Client: The target is a DUF1871 family protein from Bacillaceae: MEKGAIYTHFPQGCVLIAYKEEINMERSANNVVTKHVNNWDPELLLEMGAPDDEYEFEIERITKEISRCQDEIEVAEVIKDIFDDSFGRDFPLEECLEIAKKIWVNLHN

The starting nanobody, numbered sequentially like the target, is: QVQLQESGGGLVQAGGSLRLSCAASGSSVSDYAMDWDRQAPGKQRELVATILRGGRTYYADSVKGRFTISRDNAKNTVYLQMNSLKPEDTAVYYCNARDFLTSRNVYNYWGQGTQVTVSS

The predicted pose of the binder on its target:
Amino acid sequence: MEKGAIYTHFPQGCVLIAYKEEINMERSANNVVTKHVNNWDPELLLEMGAPDDEYEFEIERITKEISRCQDEIEVAEVIKDIFDDSFGRDFPLEECLEIAKKIWVNLHN
Amino acid sequence: QVQLQESGGGLVQAGGSLRLSCAASGSSVSDYAMDWDRQAPGKQRELVATILRGGRTYYADSVKGRFTISRDNAKNTVYLQMNSLKPEDTAVYYCNARDFLTSRNVYNYWGQGTQVTVSS
């Protein structure tokens, strides 16, 4: 059973189309978040030679929350909450907001 | 396994300067990414400056242009030169060596910290 399927009286093809569109939107959001988080590299892990998926856990957590965000400030708060938690450090909200603005624009264009 | 000891902290007036030292033993500082972090009372630890194994440096925006991290491999010591100090720079400063092997095997070796207090 594919995740996010709607159990309704609609034809199965309509359910599959909606599910595929949801998966494509999540993958697109994941790609946007990945691009900007990796470019940010605030722990310098990629600069130190870590693989491209080093931040994948943070990226997945951000991606899951981002659909509920109403503006770039909420995106910045999500980024900060997740990174502060993951690394035990204070990531300045202003820095997170710079990344959040880029993500927000790319997701709503 | 590396052991780190910070020194050079103290009380200084705003606008003044301090140089912090992080002396290492047990391993060479050149084998690690070396960080200075700081923690003000009631706040979470924040990254201040990093010098990578290849010598490239990074700074928090709040200290850019005022602080300089450097490494002396012969003395096995990392320094933080702090100029134009502000009261908001008041914190315990920690030296940290990151032994990064994979995404899941990042080991941090911390010093005990040195107090920096900047009076207005």
């Amino acid at each position: 059973m594919e995740k996010g399927a709607i159990y309704t009286h609609f034809p199965q093809g309509c359910v599959l189309i909606a599910y595929k569109e949801e998966i494509n939107m999540e993958r697109s959001a994941n790609n946007v978040v990945t691009k900007h988080v990796n470019n940010w590299d605030p722990e310098l892990l990629l600069e130190m030679g870590a693989p491209d998926d080093e931040y994948e856990f943070e990226i997945e957590r951000i991606t899951k929350e981002i659909s509920r965000c109403q503006d770039e400030i909420e995106v910045a708060e999500v980024i900060k909450d997740i990174f502060d938690d993951s690394f035990g450090r204070d990531f300045p909200l202003e820095e997170c907001l710079e990344i959040a603005k880029k993500i927000w624009v790319n997701l709503h264009n | 396994q590396v052991q780190l000891q910070e020194s050079g902290g103290g009380l200084v007036q705003a606008g003044g300067s301090l140089r912090l030292s992080c002396a290492a033993s047990g391993s060479s500082v050149s084998d690690y990414a070396m960080d200075w972090d700081r923690q003000a009372p009631g706040k979470q630890r924040e990254l201040v400056a990093t010098i990578l194994r290849g010598g490239r440096t990074y700074y928090a925006d709040s200290v850019k242009g005022r602080f300089t991290i450097s490494r002396d491999n012969a003395k096995n010591t990392v320094y933080l030169q702090m100029n134009s100090l502000k009261p908001e720079d008041t914190a315990v400063y920690y030296c940290n060596a990151r032994d990064f092997l994979t995404s899941r095997n990042v080991y941090n070796y911390w010093g005990q910290g040195t107090q920096v207090t900047v009076s207005s």

Consultant: All structures here are modeled, so every effect on binding is a prediction rather than a measurement.

Client: Would Arg53Lys leave the nanobody binding any differently from the starting design?

Consultant: No, predicted binding is essentially the same. Arg53 in CDR2 only grazes the target's Met48, and lysine has no lasting contact, so little seems to be at stake. The start remains the working design.

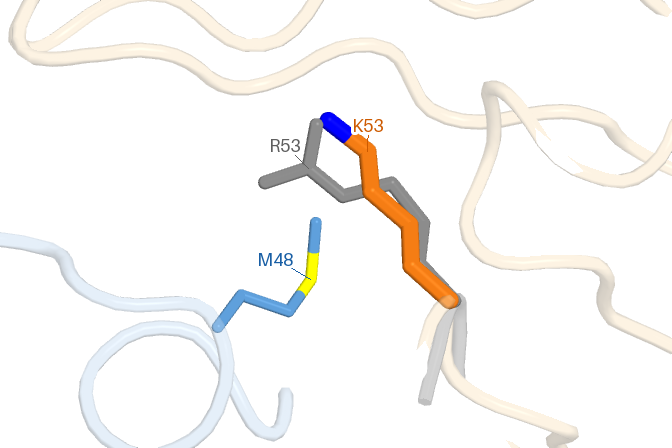
Arg53Lys beside the target's Met48, with the old side chain gray, the new one orange and target residues blue. Each close-up shows one of several predicted models, with close polar atoms joined by dashes; only those that persist from model to model count as bonds in the text.

Client: Is binding lower or higher after Asp35His, Arg53Gln and Arg98Leu together?

Consultant: Far lower in the prediction, so they are dropped. Asp35 in CDR1 forms a salt bridge with the target's Arg89, and Arg98 in CDR3 hydrogen-bonds to the backbone of the target's Glu43. The variant cannot be placed reliably. Losing those polar links is a plausible cause, but no mutation is isolated.

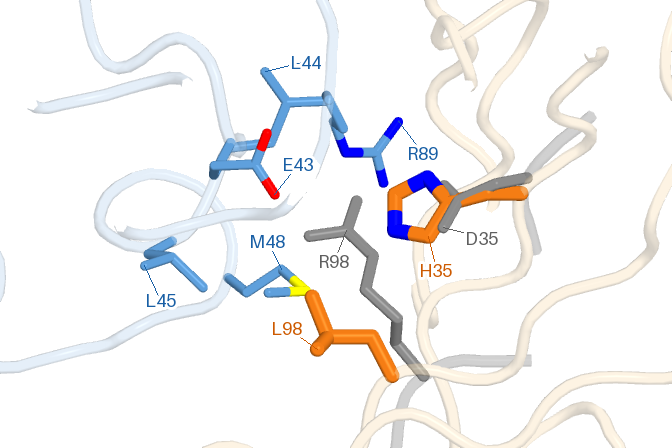
Arg98Leu and Asp35His with the target's Glu43, Met48 and Arg89.

Client: Do Tyr58His and Thr102Ala reduce affinity?

Consultant: No, they raise predicted affinity, and both enter the working design. Tyr58 in CDR2 rests against the target's Leu44 and Glu47; histidine keeps the Leu44 contact and hydrogen-bonds to Glu47. Ala102 gives up threonine's faint touch on the target's Glu54, and the binder's Glu46 no longer sits near the like-charged target Asp90. The hydrogen bond may help, though the pair shares the credit.

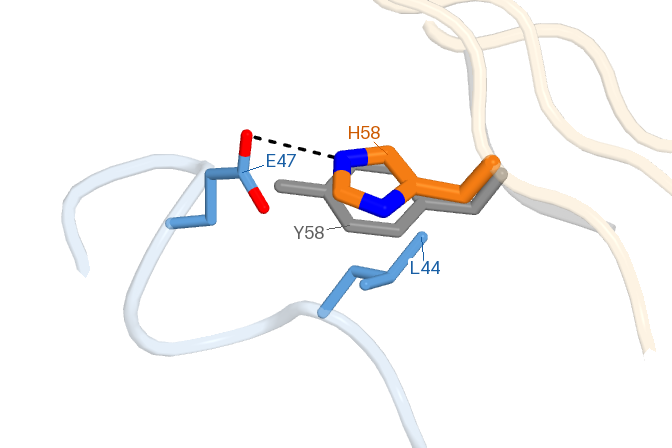
Tyr58His with the target's Leu44 and Glu47.

Client: What consequence does Ser103Val have for binding?

Consultant: Essentially none is predicted. Serine in CDR3 brushes the target's Glu54, while the bulkier valine sits against it. That extra contact apparently adds little, and Ser103 stays.

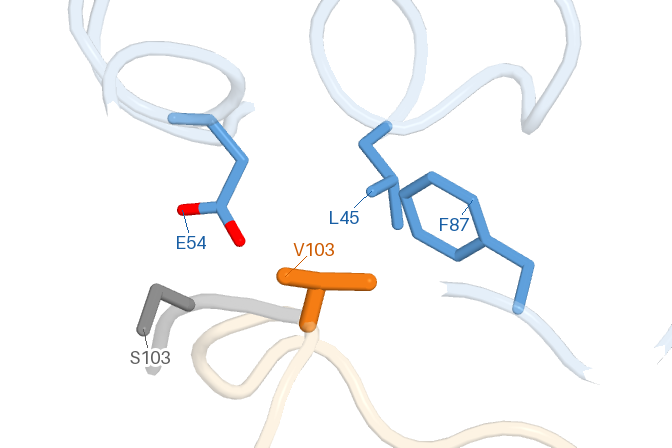
Ser103Val near the target's Leu45, Glu54 and Phe87, with the old binder laid onto the new pose.

Client: Does Arg56Pro give the target a stronger partner than the working design?

Consultant: Yes, a stronger predicted partner, and it is kept. Arg56 in CDR2 forms a salt bridge with the target's Glu47, which proline scarcely reaches, and the binder's Glu46 returns near the target's Asp90. These contacts don't explain the gain; proline might help by stiffening the loop.

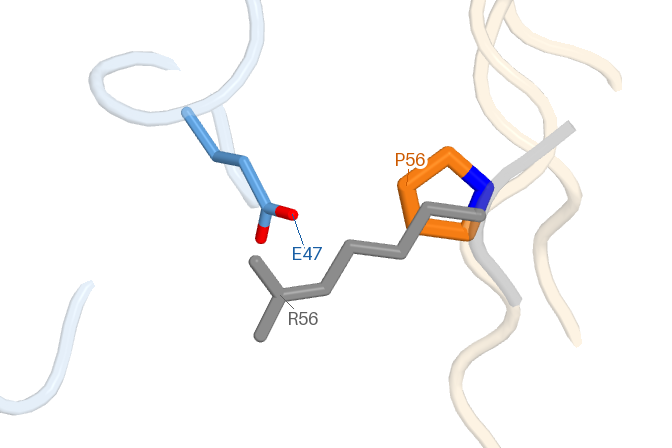
Arg56Pro beside the target's Glu47.

Client: Would Thr50Leu, Ser103Lys and Arg104Tyr change how the working design binds?

Consultant: Yes, it is predicted to bind far more weakly, so none is kept. Thr50 in CDR2 lies against the target's Leu44, and Ser103 now has no stable contact. Arg104 in CDR3 forms salt bridges with the target's Glu54 and Glu58 and hydrogen-bonds to the Glu54 backbone. No dependable binding arrangement emerges. Tyrosine cannot replace that charge, and leucine may crowd its site.

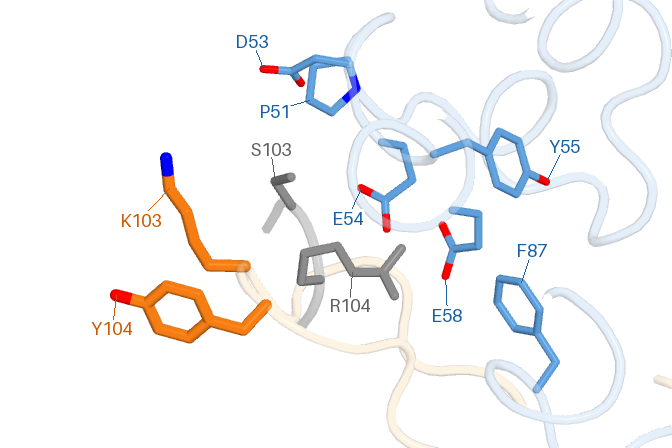
Arg104Tyr and Ser103Lys near the target's Asp53, Glu54 and Glu58, with the variant laid onto the earlier design's pose.

Client: Is binding lower or higher with Leu52Lys and Arg104Pro?

Consultant: Much lower, as modeled, and both are discarded. Leu52 in CDR2 nestles against the target's Glu47 and Met48. The variant's position is uncertain, but lysine puts a charge where a hydrophobic side chain fits, and proline removes Arg104's charge while constraining the backbone. Either could be responsible.

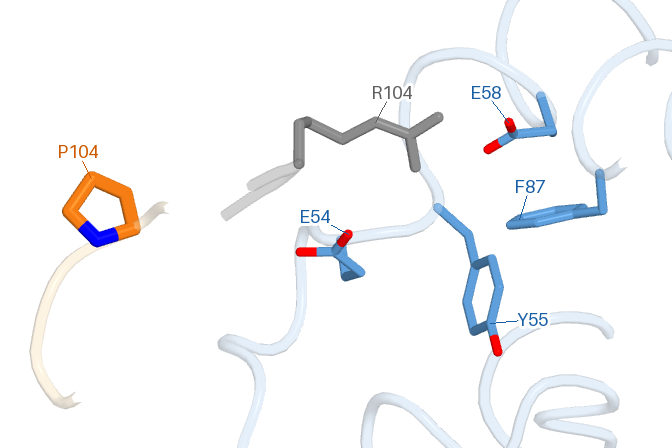
Arg104Pro near the target's Glu54, Glu58 and Phe87, with the variant laid onto the earlier design's pose.

Client: Do Val29Phe, His58Tyr and Ala102Ser reduce affinity?

Consultant: Yes, predicted affinity falls, and the working design stands. Binder positions 29 and 102 hold no lasting contact before or after. His58, here without its hydrogen bond, touches the target's Leu44 just as tyrosine does, and the binder's Arg104 gains contact with the target's Phe87. The contacts leave the decline unexplained.

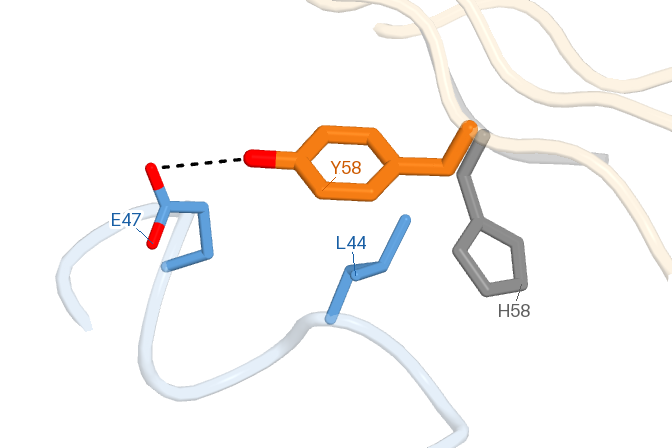
His58Tyr with the target's Leu44 and Glu47.

Client: What do Ala33Tyr and Ser103Lys do to binding?

Consultant: Predicted binding becomes far weaker, so neither is adopted. Tyr33 in CDR1 keeps alanine's contact with the target's Met48 and adds a hydrogen bond to its backbone. Lys103, unlike serine, reaches the target's Pro51 and forms salt bridges with its Asp53 and Glu56. These gains don't account for the result; the larger side chains may carry a cost in crowding or lost hydration.

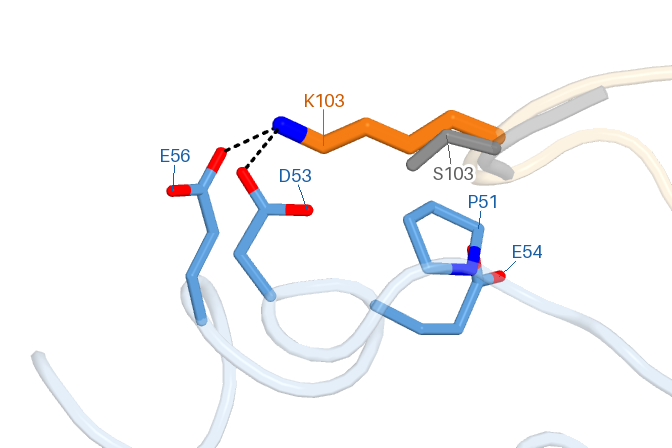
Ser103Lys with the target's Pro51, Asp53 and Glu56.

Client: Do Leu52Phe and Tyr107Glu make a stronger partner for the target?

Consultant: No, a far weaker one is predicted, and the pair is set aside. Leu52 contacts the target's Glu47 and Met48, whereas Tyr107 in CDR3 has no steady partner. The variant finds no convincing placement. An aromatic ring may fit poorly in leucine's space, but this round cannot separate the mutations.

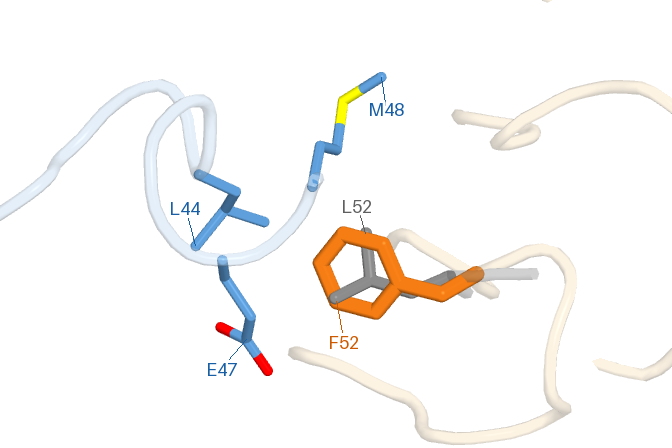
Leu52Phe with the target's Leu44, Glu47 and Met48.

Client: Would Asp35Ser, Phe100Ile and Arg104Thr leave it binding any differently?

Consultant: Yes, far more weakly in the model, so they are not retained. Ile100 in CDR3 preserves phenylalanine's contacts with the target's Met48 and Ala50. However, Ser35 loses the salt bridge to the target's Arg89, and Thr104 only skims the target's Glu54, without arginine's salt bridges or hydrogen bond. The lost charge pairs are the likeliest explanation.

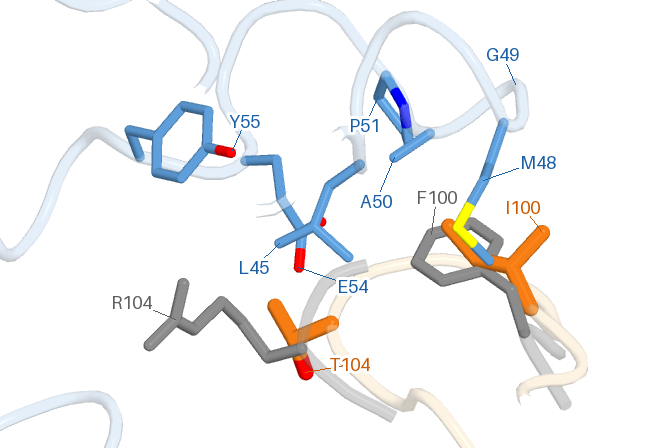
Phe100Ile and Arg104Thr with the target's Met48, Ala50 and Glu54.

Client: Is binding lower or higher after Asp35Ala and Thr50Gln?

Consultant: It is predicted to be far lower, and both are dropped. Alanine cannot pair with the target's Arg89, and glutamine is longer and more polar than the threonine against the target's Leu44. The modeled complex is unreliable. Every variant replacing Asp35 so far fares badly, though always alongside other mutations.

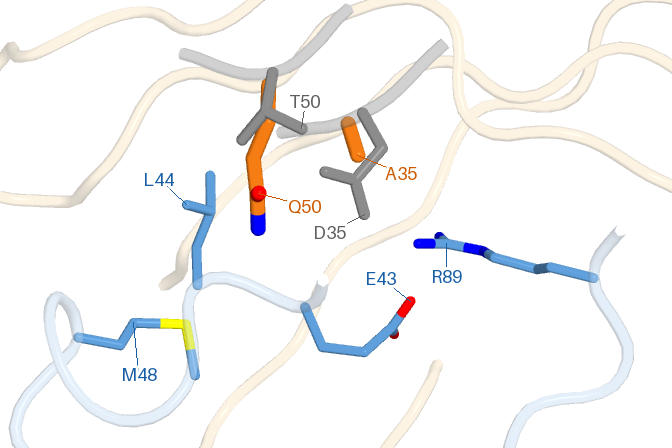
Thr50Gln and Asp35Ala with the target's Leu44 and Arg89.

Client: Do Asp99Tyr, Phe100Trp and Ser103Val reduce affinity?

Consultant: No, computed affinity rises, and all join the working design. Binder position 99 has no steady contact either way. Trp100 keeps the target's Ala50, trades Met48 for Pro51 and hydrogen-bonds to Glu54, which its ring NH allows. Val103 settles against the target's Pro51 and Glu54, and the binder's Val106 meets the target's Leu45. Meanwhile, the binder's Leu52 leaves Met48, and Arg104 loses its hydrogen bond to the Glu54 backbone. Since Ser103Val alone was neutral earlier, the gain probably needs at least one of the others.

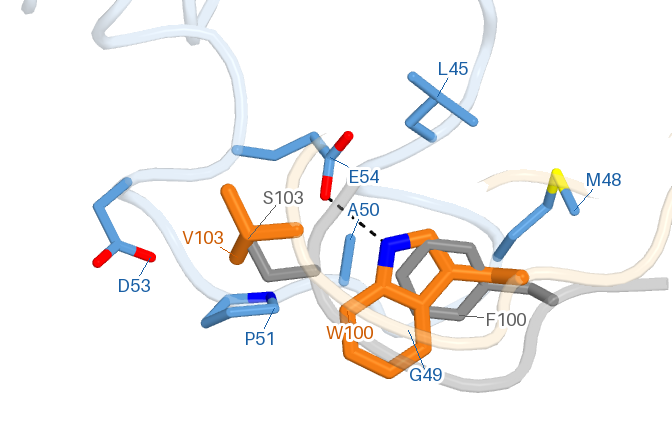
Phe100Trp and Ser103Val with the target's Ala50, Pro51 and Glu54.

Client: What consequence does His58Asp have?

Consultant: Predicted binding becomes far weaker, so His58 stays. Here histidine touches the target's Leu44 and Glu47 and hydrogen-bonds to the latter. The aspartate variant has no trustworthy placement, probably because it removes the ring and sets a negative charge beside Glu47.

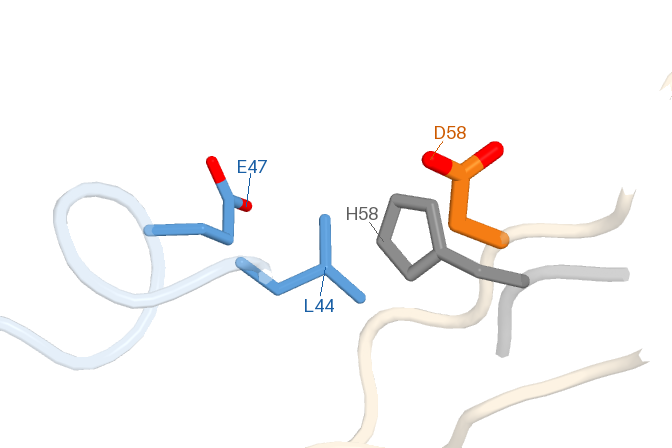
His58Asp with the target's Leu44 and Glu47.

Client: Does Val106Arg give the target a stronger partner?

Consultant: No, a weaker one by prediction, and Val106 stays. Arginine keeps valine's contact with the target's Leu45, reaches its Phe87, hydrogen-bonds to its Glu54 backbone and forms salt bridges with Glu54 and Glu58. The binder's Val103, though, loses the target's Pro51. The long charged side chain may disturb CDR3's fit by more than those links repay.

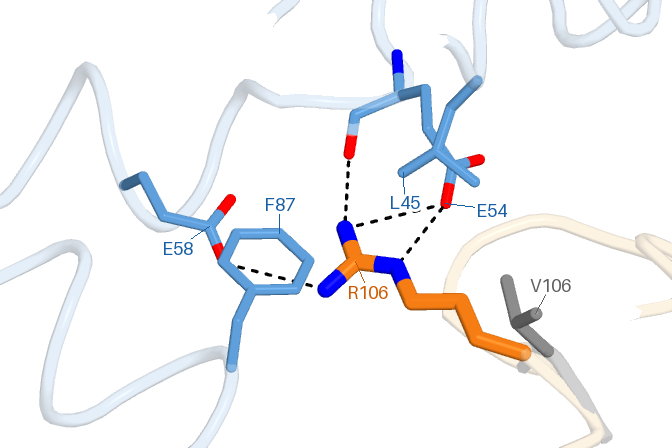
Val106Arg with the target's Leu45, Glu54, Glu58 and Phe87.

Client: Would Tyr107Glu alone leave it binding any differently from the working design?

Consultant: Yes, it is expected to bind more strongly, and the mutation is kept. Neither side chain holds a contact with the target, so the effect seems indirect: the binder's Arg98 gains a salt bridge with the target's Glu43, while Arg104 loses its bridge to the target's Glu58. This also casts suspicion on Leu52Phe in the earlier pairing, although the background differs.

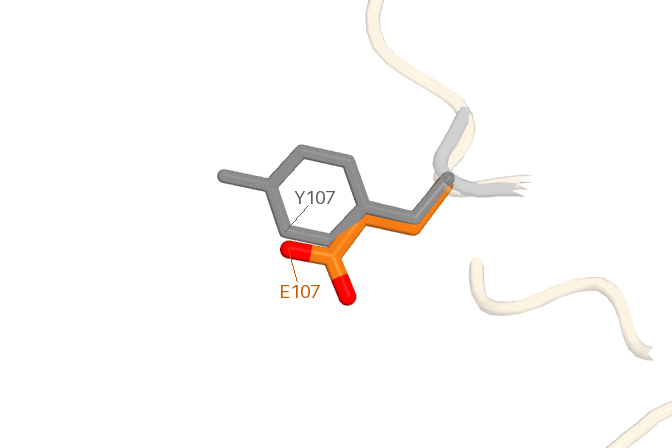
Tyr107Glu, with no target residue close enough to be drawn.

Client: Which design is best overall?

Consultant: The one carrying Arg56Pro, Tyr58His, Asp99Tyr, Phe100Trp, Thr102Ala, Ser103Val and Tyr107Glu, with a confidently modeled interface and predicted binding far better than the start: QVQLQESGGGLVQAGGSLRLSCAASGSSVSDYAMDWDRQAPGKQRELVATILRGGPTHYADSVKGRFTISRDNAKNTVYLQMNSLKPEDTAVYYCNARYWLAVRNVENYWGQGTQVTVSS

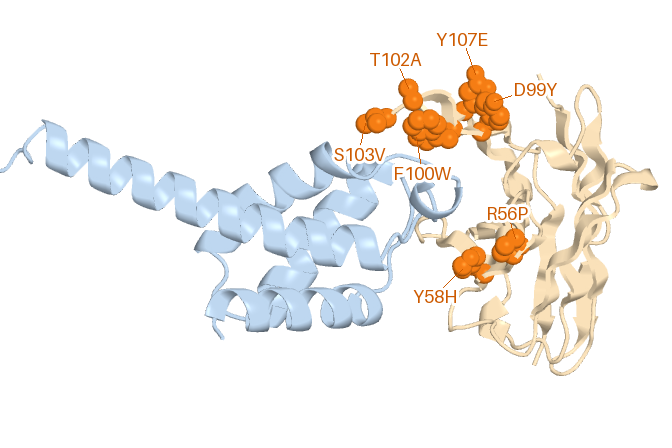
The final complex, with the target pale blue, the binder pale orange and side chains differing from the start as orange spheres.

Client: What does this target want from a binder?

Consultant: The predictions favor acidic Asp35 and Asp37 around the target's Arg89, with framework Gln44, Arg45 and Leu47 along its Gly88–Asp90 loop. Against the target's Leu44, Glu47 and Met48, they favor modestly sized Ala33, Thr50 and Leu52, a hydrogen-bonding ring at His58, and proline over arginine at binder position 56.

In CDR3, they favor Arg98 toward the target's Glu43, Trp100 and Val103 around its Pro51 and Glu54, and hydrophobic Val106 against its Leu45. Arg104 near the target's Glu54 and Phe57 looks worth preserving, and Glu107 helps without direct contact.

They disfavor aspartate at binder position 58 and arginine at 106. Less certainly, since these come only in combinations, they argue against replacing Asp35 or Arg104, enlarging positions 33, 50 or 52, or placing lysine at 103. Despite this acidic target surface, extra salt bridges are no guarantee of better predicted binding.